Client: My target is the putative ABC transporter glucose-binding protein TsgA13 from Haloferax volcanii: TGGDTGDTDDTEASETTASEGTTSGTTTGDVETTDGGGPSEGETVNAAWVYISEIGDLGWSWAHDQARQAVDEQYDWLETEYTEAVAPSDSERVFEQYAQGDVDVIFGTTFGYQDPMYAVAEDYPDTVFEHATGYRTRENMGRYMGRIYEPRYLAGQATGMVTENNTIGYVAAFPIPEVVRSINAMALGARSVNPEATFKVRWVNAWFDPPTAREAANALIDEGCDVIAQEQDSPAAVRAASDAGVWTSGYNAPMGQFGGENYLISPIWDWTEFYGPTLESLHEGSWEADAFWGGMETGVPMLDEWGPNVSQEVKDQVAATEEQILNDELDVWAGSAFEGESDEFLFQEMSSFVEGVEGEVPS

My starting nanobody is: EVQLVESGGGLVQPGGSLRLSCAASGFTFRSYRMYWVRQAPGKGLEWVSEISYGGSLTKYPDSVKGRFTISRDNAKNTLYLQMNSLRPEDTAVYYCARGSTYYQWGSGTFDYRGQGTLVTVSS

The two are predicted to dock like this:
Amino acid sequence: TGGDTGDTDDTEASETTASEGTTSGTTTGDVETTDGGGPSEGETVNAAWVYISEIGDLGWSWAHDQARQAVDEQYDWLETEYTEAVAPSDSERVFEQYAQGDVDVIFGTTFGYQDPMYAVAEDYPDTVFEHATGYRTRENMGRYMGRIYEPRYLAGQATGMVTENNTIGYVAAFPIPEVVRSINAMALGARSVNPEATFKVRWVNAWFDPPTAREAANALIDEGCDVIAQEQDSPAAVRAASDAGVWTSGYNAPMGQFGGENYLISPIWDWTEFYGPTLESLHEGSWEADAFWGGMETGVPMLDEWGPNVSQEVKDQVAATEEQILNDELDVWAGSAFEGESDEFLFQEMSSFVEGVEGEVPS
Amino acid sequence: EVQLVESGGGLVQPGGSLRLSCAASGFTFRSYRMYWVRQAPGKGLEWVSEISYGGSLTKYPDSVKGRFTISRDNAKNTLYLQMNSLRPEDTAVYYCARGSTYYQWGSGTFDYRGQGTLVTVSS
Repeated sequence: TGGDTGDTDDTEASETTASEGTTSGTTTGDVETTDGGGPSEGETVNAAWVYISEIGDLGWSWAHDQARQAVDEQYDWLETEYTEAVAPSDSERVFEQYAQGDVDVIFGTTFGYQDPMYAVAEDYPDTVFEHATGYRTRENMGRYMGRIYEPRYLAGQATGMVTENNTIGYVAAFPIPEVVRSINAMALGARSVNPEATFKVRWVNAWFDPPTAREAANALIDEGCDVIAQEQDSPAAVRAASDAGVWTSGYNAPMGQFGGENYLISPIWDWTEFYGPTLESLHEGSWEADAFWGGMETGVPMLDEWGPNVSQEVKDQVAATEEQILNDELDVWAGSAFEGESDEFLFQEMSSFVEGVEGEVPS
Repeated sequence: EVQLVESGGGLVQPGGSLRLSCAASGFTFRSYRMYWVRQAPGKGLEWVSEISYGGSLTKYPDSVKGRFTISRDNAKNTLYLQMNSLRPEDTAVYYCARGSTYYQWGSGTFDYRGQGTLVTVSS
């Protein structure tokens, strides 16, 4: 397993205060054209997306495909295609097939595509590659992710304000920094308004496993959790909470229809705010490999709409905090064990829980 | 309180250009899709443009596509409409409108609009 992430973080061209410290995730004004691959200026761009799951899952792959559909409609110079339900073990073949064809840019949308894409990018230097959630780059391979922990913190405040038992359940995927970061941010948010709030975590050890996610949610409810949050590529935990009459916060996609009367709000993605500018840069001939790490200021990580029974007091608190985040006036990690940590650490290294999260991260 | 204040309207000859601005306050601007809508004399409201939360995607009806460009500056809480190749039928009061925070592109309704700014296209 290659942990070689240093090359992209060493560039001085990547971001305003970018990889060398706390950054906003905004790309710098130093952008310059390179020979990193892609089509000539002004030509049709052929783009392909490779998804880990089916696009109808209302989760991670769904969110990316909504953005693909949006950019496809928006740009008359763009041709899009996709392959869904591609396991990491099959992904190298799929990337090679696209790179051998007339595809100019390939978006690989899951963590497990890292090594397969990295290998293919070496063999096809004239093709552009972009890897969601990854940590490696090449001259023709960028990476992208959003600081979902920002809206997680905000949703966390809502959970802290509505809980009566002070016990919030989190149906989690894998014990990796990405997930630990989300759990910690939600706990910090909740505890910022309710110091007595505690979190219980159950690990599904899958991104998509609706029966296991439902079982985990129900187990957390049985343990006294009166709010259920989740990090899954399906609405199963939200549905379980709704069926039990328990407050709930989803992930990836708007989930009000599944949470019904008990819906709070969900951290969700608007990938159009990444794909639009990226595809335009390819069309204009100015694309270069970068390590996109965008917060709510970019519009990529965001919140959906409030559930029908959420009080104005909760909405006002979250809105005030959101304004601070958008104005760079609040560091989500301030006052925690992770205060002052670099973006690289937050992205790749976080492996322990903050105060208020029960237990320890499995090793 | 939500406030949307439009400016930049005026009298212009056919074929001319205008740039409208909308200053937003009282809400977290970047959390909302934004719209321009217009109302010609004696007519109902007509949708003119939609822009995504971060501004990367835009949508237009055929009547203005290619002539109008919507944009936003989330740091300044301002929405814009650049109107080129104006025609007499573009004469209307133009309103800045706040949309839903729903993720889904193109599903928009709006819940607030400003006082409007008059655009008159006449020779």

What is the site like?

Consultant: The target offers a hydrophobic patch around Trp62, Pro254, Ile268 and Met302, polar helix residues such as Gln74 and Thr272, and many acids, including Asp270, Glu273, Glu305 and Glu322. Numbering runs sequentially along each chain, with no antibody scheme. All structures and binding effects here are computed estimates, untested by experiment.

Client: The first trial changes the binder's arginine 33 to lysine in CDR1 and tyrosine 53 to threonine in CDR2. What happens?

Consultant: It ranks as poorly as the start, which remains the baseline. One edit keeps a positive charge and the other replaces a ring with a small polar group, but neither design docks reliably enough to interpret contacts.

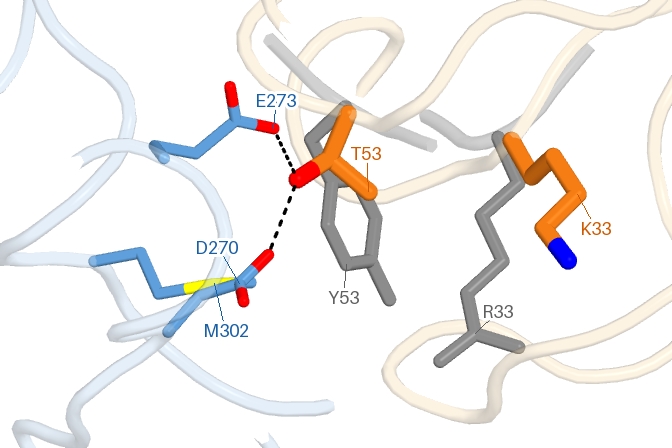
Arginine 33 to lysine and tyrosine 53 to threonine, with old side chains gray, new ones orange, and target Asp270, Glu273 and Met302 blue. Dashes in these pictures mark polar contacts in a single prediction; a bond that most other predictions lack is treated as absent in the text.

Client: What about tyrosine 53 to threonine with glutamine 104 to proline in CDR3?

Consultant: The ranking is equally poor, so neither edit is kept. Proline restricts a loop's backbone, but the nanobody's placement stays uncertain.

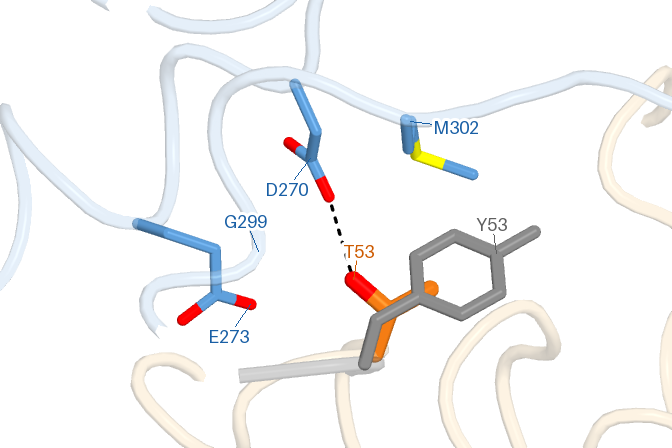
Tyrosine 53 to threonine, with target Asp270, Glu273 and Met302.

Client: And tyrosine 53 to threonine with threonine 101 to proline, also in CDR3?

Consultant: This pair ranks higher and becomes the baseline. There is still no dependable binding geometry, so contacts cannot explain the gain.

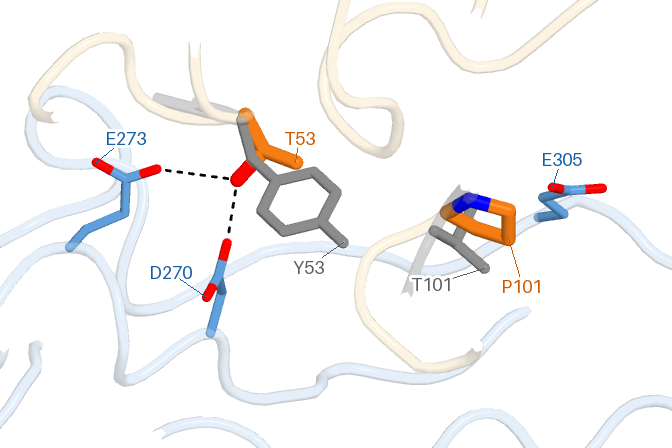
Threonine 101 to proline and tyrosine 53 to threonine, with the old binder overlaid on the new pose beside target Asp270, Glu273 and Glu305.

Client: Next come threonine 28 to phenylalanine, glycine 54 to asparagine and tryptophan 105 to phenylalanine, one in each CDR.

Consultant: They probably rank lower, and the baseline stands. Losing glycine's flexibility or resizing the other side chains could matter, but without a trustworthy pose the cause is unclear.

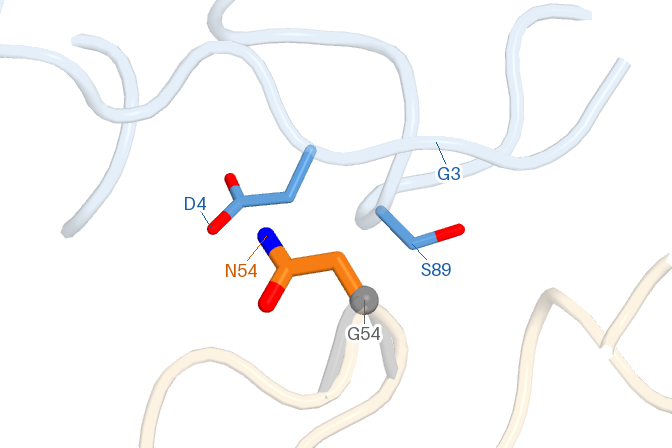
Glycine 54 to asparagine, with the old binder overlaid on the new pose beside target Gly3, Asp4 and Ser89.

Client: How about leucine 57 to asparagine in CDR2 and tyrosine 112 to aspartate in CDR3?

Consultant: These are predicted to weaken binding, with some doubt, and are dropped. Both trade hydrophobic surface for polar groups, though neither design is placed well enough to reveal lost packing.

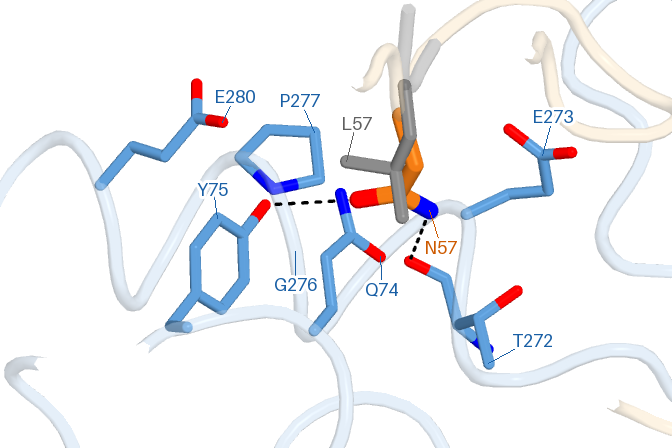
Leucine 57 to asparagine, with target Gln74, Tyr75, Thr272 and Glu273.

Client: What of proline 61 to alanine and lysine 65 to glutamate in the framework, plus proline 101 to threonine?

Consultant: Together they are expected to enhance affinity greatly, giving a new baseline that retains Thr53 and restores the original Thr101. The nanobody now adopts a defined pose, yet none of the three edited residues touches the target consistently. Removing two prolines may let the backbone settle differently, but that is an inference, and the charge reversal could also contribute.

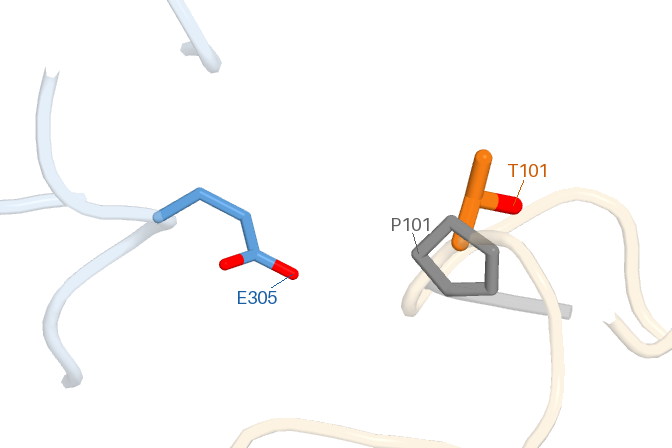
Proline 101 to threonine, with target Glu305.

Client: Then arginine 98 to lysine and tyrosine 102 to tryptophan, both in CDR3?

Consultant: Predicted binding is about unchanged, so the baseline stays. Position 98 makes no lasting contact either way. The binder's Tyr102 rests against target Pro254, Ile268, Asp270 and Met302 and hydrogen-bonds to the Trp269 backbone. Tryptophan keeps that packing and reaches Trp62 and Gln66 as the pose shifts, but loses the bond. The extra surface may roughly offset that loss.

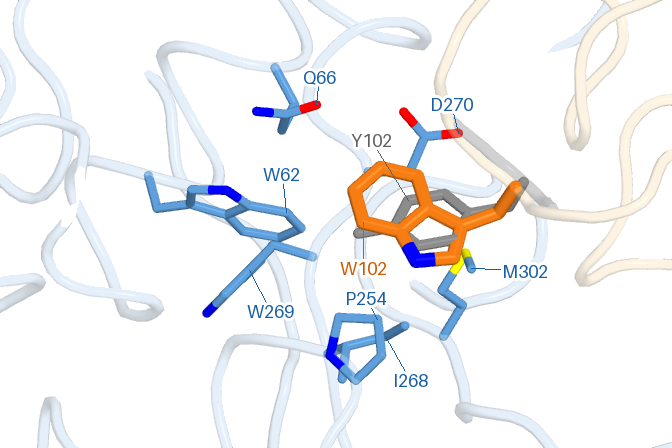
Tyrosine 102 to tryptophan, with target Trp62, Gln66, Pro254, Trp269 and Met302.

Client: Suppose serine 31 to aspartate in CDR1 joins arginine 98 to lysine and tyrosine 102 to tryptophan.

Consultant: That design ranks far lower and is discarded. The baseline's Ser31 hydrogen-bonds to the backbone of target Leu303, whereas this variant has no reliable placement. Since the other two edits are neutral as a pair, aspartate is implicated in this combination. It cannot donate a hydrogen bond as serine's hydroxyl can, and target Asp304 and Glu305 may repel it.

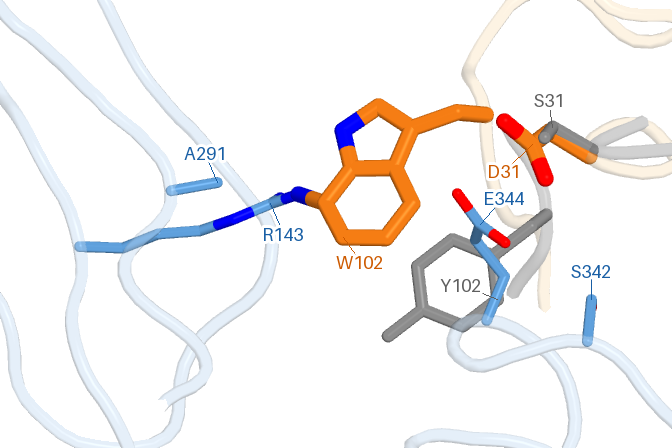
Serine 31 to aspartate and tyrosine 102 to tryptophan, with the old binder overlaid on the new pose beside target Arg143, Ala291, Ser342 and Glu344.

Client: What do threonine 28 to isoleucine in CDR1 and serine 52 to asparagine in CDR2 do?

Consultant: They are predicted to strengthen binding substantially, and both enter the baseline. Thr28 only grazes target Trp306 and Glu322, while Ile28 packs against Glu305 and Trp306 and hydrogen-bonds to Glu305 through its own backbone. Ser52 bonds to target Glu273, and the longer Asn52 reaches Thr272 too. Elsewhere, the binder's Tyr102 gains packing with target Trp62, and its Tyr103 with Gln66. More hydrocarbon at 28 and an amide at 52 both plausibly help, but their contributions cannot be separated.

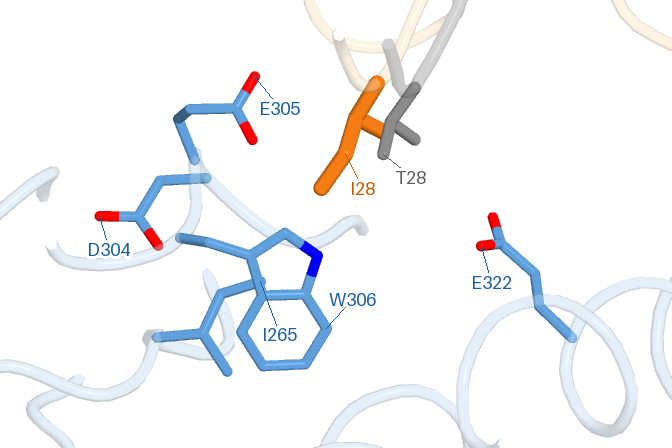
Threonine 28 to isoleucine, with target Glu305, Trp306 and Glu322.

Client: How does tyrosine 102 to tryptophan fare with tyrosine 112 to serine?

Consultant: It ranks about level, leaving the baseline in place. Neither residue at 112 engages the target steadily. Trp102 keeps target Pro254 and Met302 but trades its other contacts for Asp304 and Glu305. The binder's Tyr103 takes over the bond to the Trp269 backbone, which may compensate. Meanwhile, binder Ser56 loses its bond to target Thr272, and binder Trp105 its packing against Gln74.

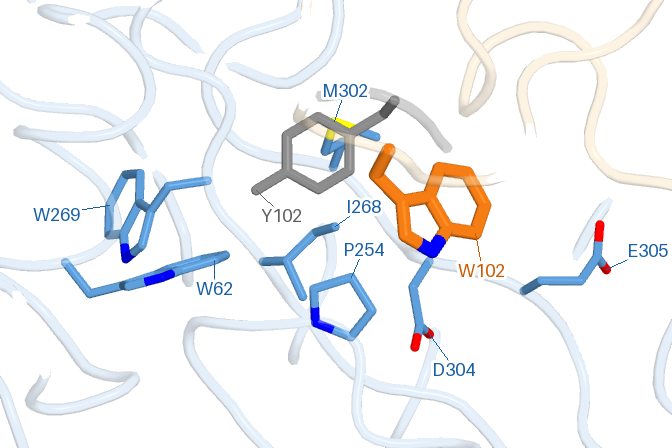
Tyrosine 102 to tryptophan, with target Pro254, Trp269, Met302, Asp304 and Glu305.

Client: And arginine 98 to lysine with tyrosine 102 to tryptophan on the present baseline?

Consultant: Expected affinity hardly moves, and the pair is left out. Position 98 still lacks a stable contact. Trp102 lies against target Gln66, Trp269, Asp270 and Met302, giving up Trp62, Pro254, Ile268 and the backbone bond. The binder's Tyr103 picks up Pro254, while its Ile28, Tyr32 and Trp105 lose some packing. Contacts seem to be redistributed without net benefit.

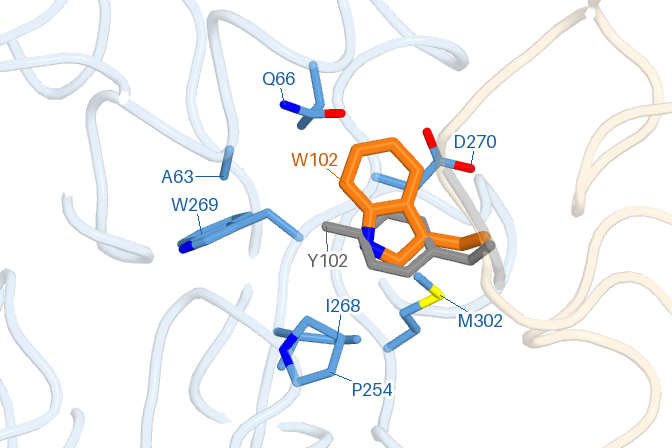
Tyrosine 102 to tryptophan, with target Gln66, Trp269, Asp270 and Met302.

Client: What about isoleucine 28 to threonine, asparagine 52 to serine and, in CDR3, serine 107 to glutamate?

Consultant: These are expected to reduce affinity sharply, so the baseline holds. The reversions remove Ile28 and Asn52, which engage target Glu305, Trp306, Thr272 and Glu273, and the pose becomes uncertain. The earlier baseline with Thr28 and Ser52 does have a defined pose, so Glu107 probably contributes. Although Ser107 makes no persistent contact, added negative charge may suit this acidic site poorly.

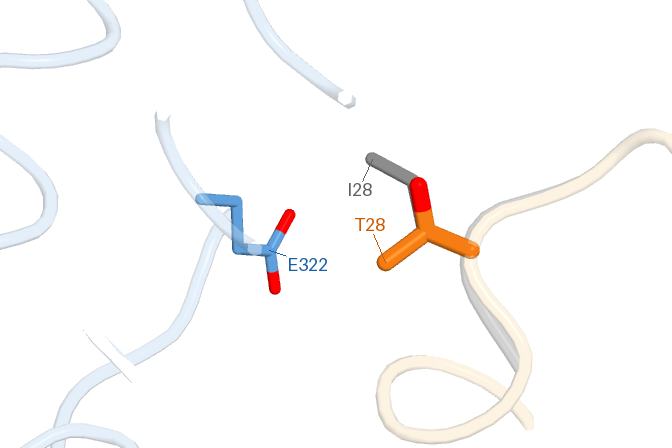
Isoleucine 28 to threonine, with the old binder overlaid on the new pose beside target Glu322.

Client: And arginine 30 to tyrosine alone, in CDR1?

Consultant: It ranks much the same and is not adopted. Arg30 forms a salt bridge with target Glu322. Tyrosine hydrogen-bonds to that residue instead and packs against it, Met296, Met302 and Leu303. Ring packing apparently makes up for the lost charge pairing.

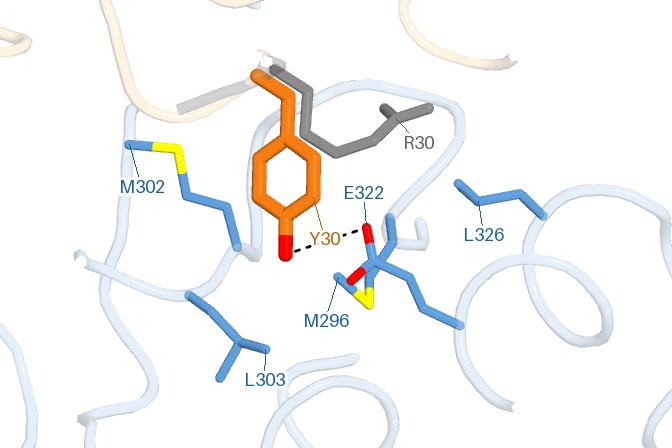
Arginine 30 to tyrosine, with target Met296, Met302, Leu303 and Glu322.

Client: What does tyrosine 102 to tryptophan do by itself?

Consultant: It probably ranks lower, so tyrosine stays. Tryptophan retains target Pro254 and Met302 and adds Asp304 and Glu305, but loses Trp62, Ile268, Asp270 and the Trp269 backbone bond. Gains elsewhere, including a salt bridge from binder Lys59 to target Asp10, seem insufficient to compensate.

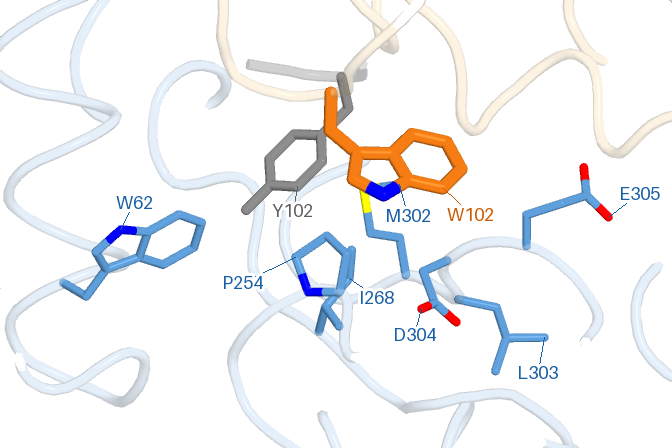
Tyrosine 102 to tryptophan, with target Trp62, Pro254, Met302, Asp304 and Glu305.

Client: Which design is best overall?

Consultant: The one carrying threonine 28 to isoleucine, serine 52 to asparagine, tyrosine 53 to threonine, proline 61 to alanine and lysine 65 to glutamate: EVQLVESGGGLVQPGGSLRLSCAASGFIFRSYRMYWVRQAPGKGLEWVSEINTGGSLTKYADSVEGRFTISRDNAKNTLYLQMNSLRPEDTAVYYCARGSTYYQWGSGTFDYRGQGTLVTVSS

It ranks far higher than the start, with moderate confidence in its predicted interface.

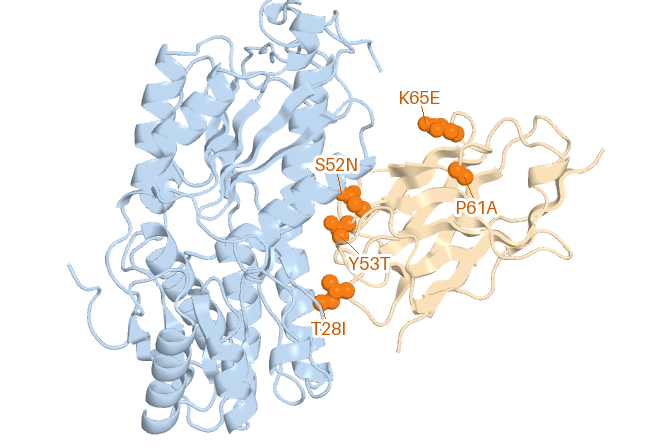
The final complex, with the target pale blue, the binder pale orange and side chains that differ from the start as orange spheres.

Client: What does this target want from a binder?

Consultant: In CDR1, the predictions favor hydrophobic Ile28 against target Glu305 and Trp306, and small, neutral Ser31 at the Leu303 backbone. Binder Tyr32 also engages Glu305, and either arginine or tyrosine at 30 can partner Glu322.

In CDR2, they favor compact polar residues, with Asn52, Thr53 and Ser56 hydrogen-bonding along target Asp270, Thr272 and Glu273. Binder Leu57 packs against target Gln74 and Tyr75, and Lys59 pairs with target Glu73.

In CDR3, they favor aromatics. Tyr102 covers the hydrophobic patch while bonding to the target's Trp269 backbone, Tyr103 meets target Trp62 and Gln66, and Trp105 lies along the helix bearing Ala70 and Gln74.

The predictions argue against aspartate at 31 and, less directly, glutamate at 107, while tryptophan at 102 brings no advantage. They also favor keeping Ala61, Glu65 and Thr101 together, a combination that seems to support the interface from outside it.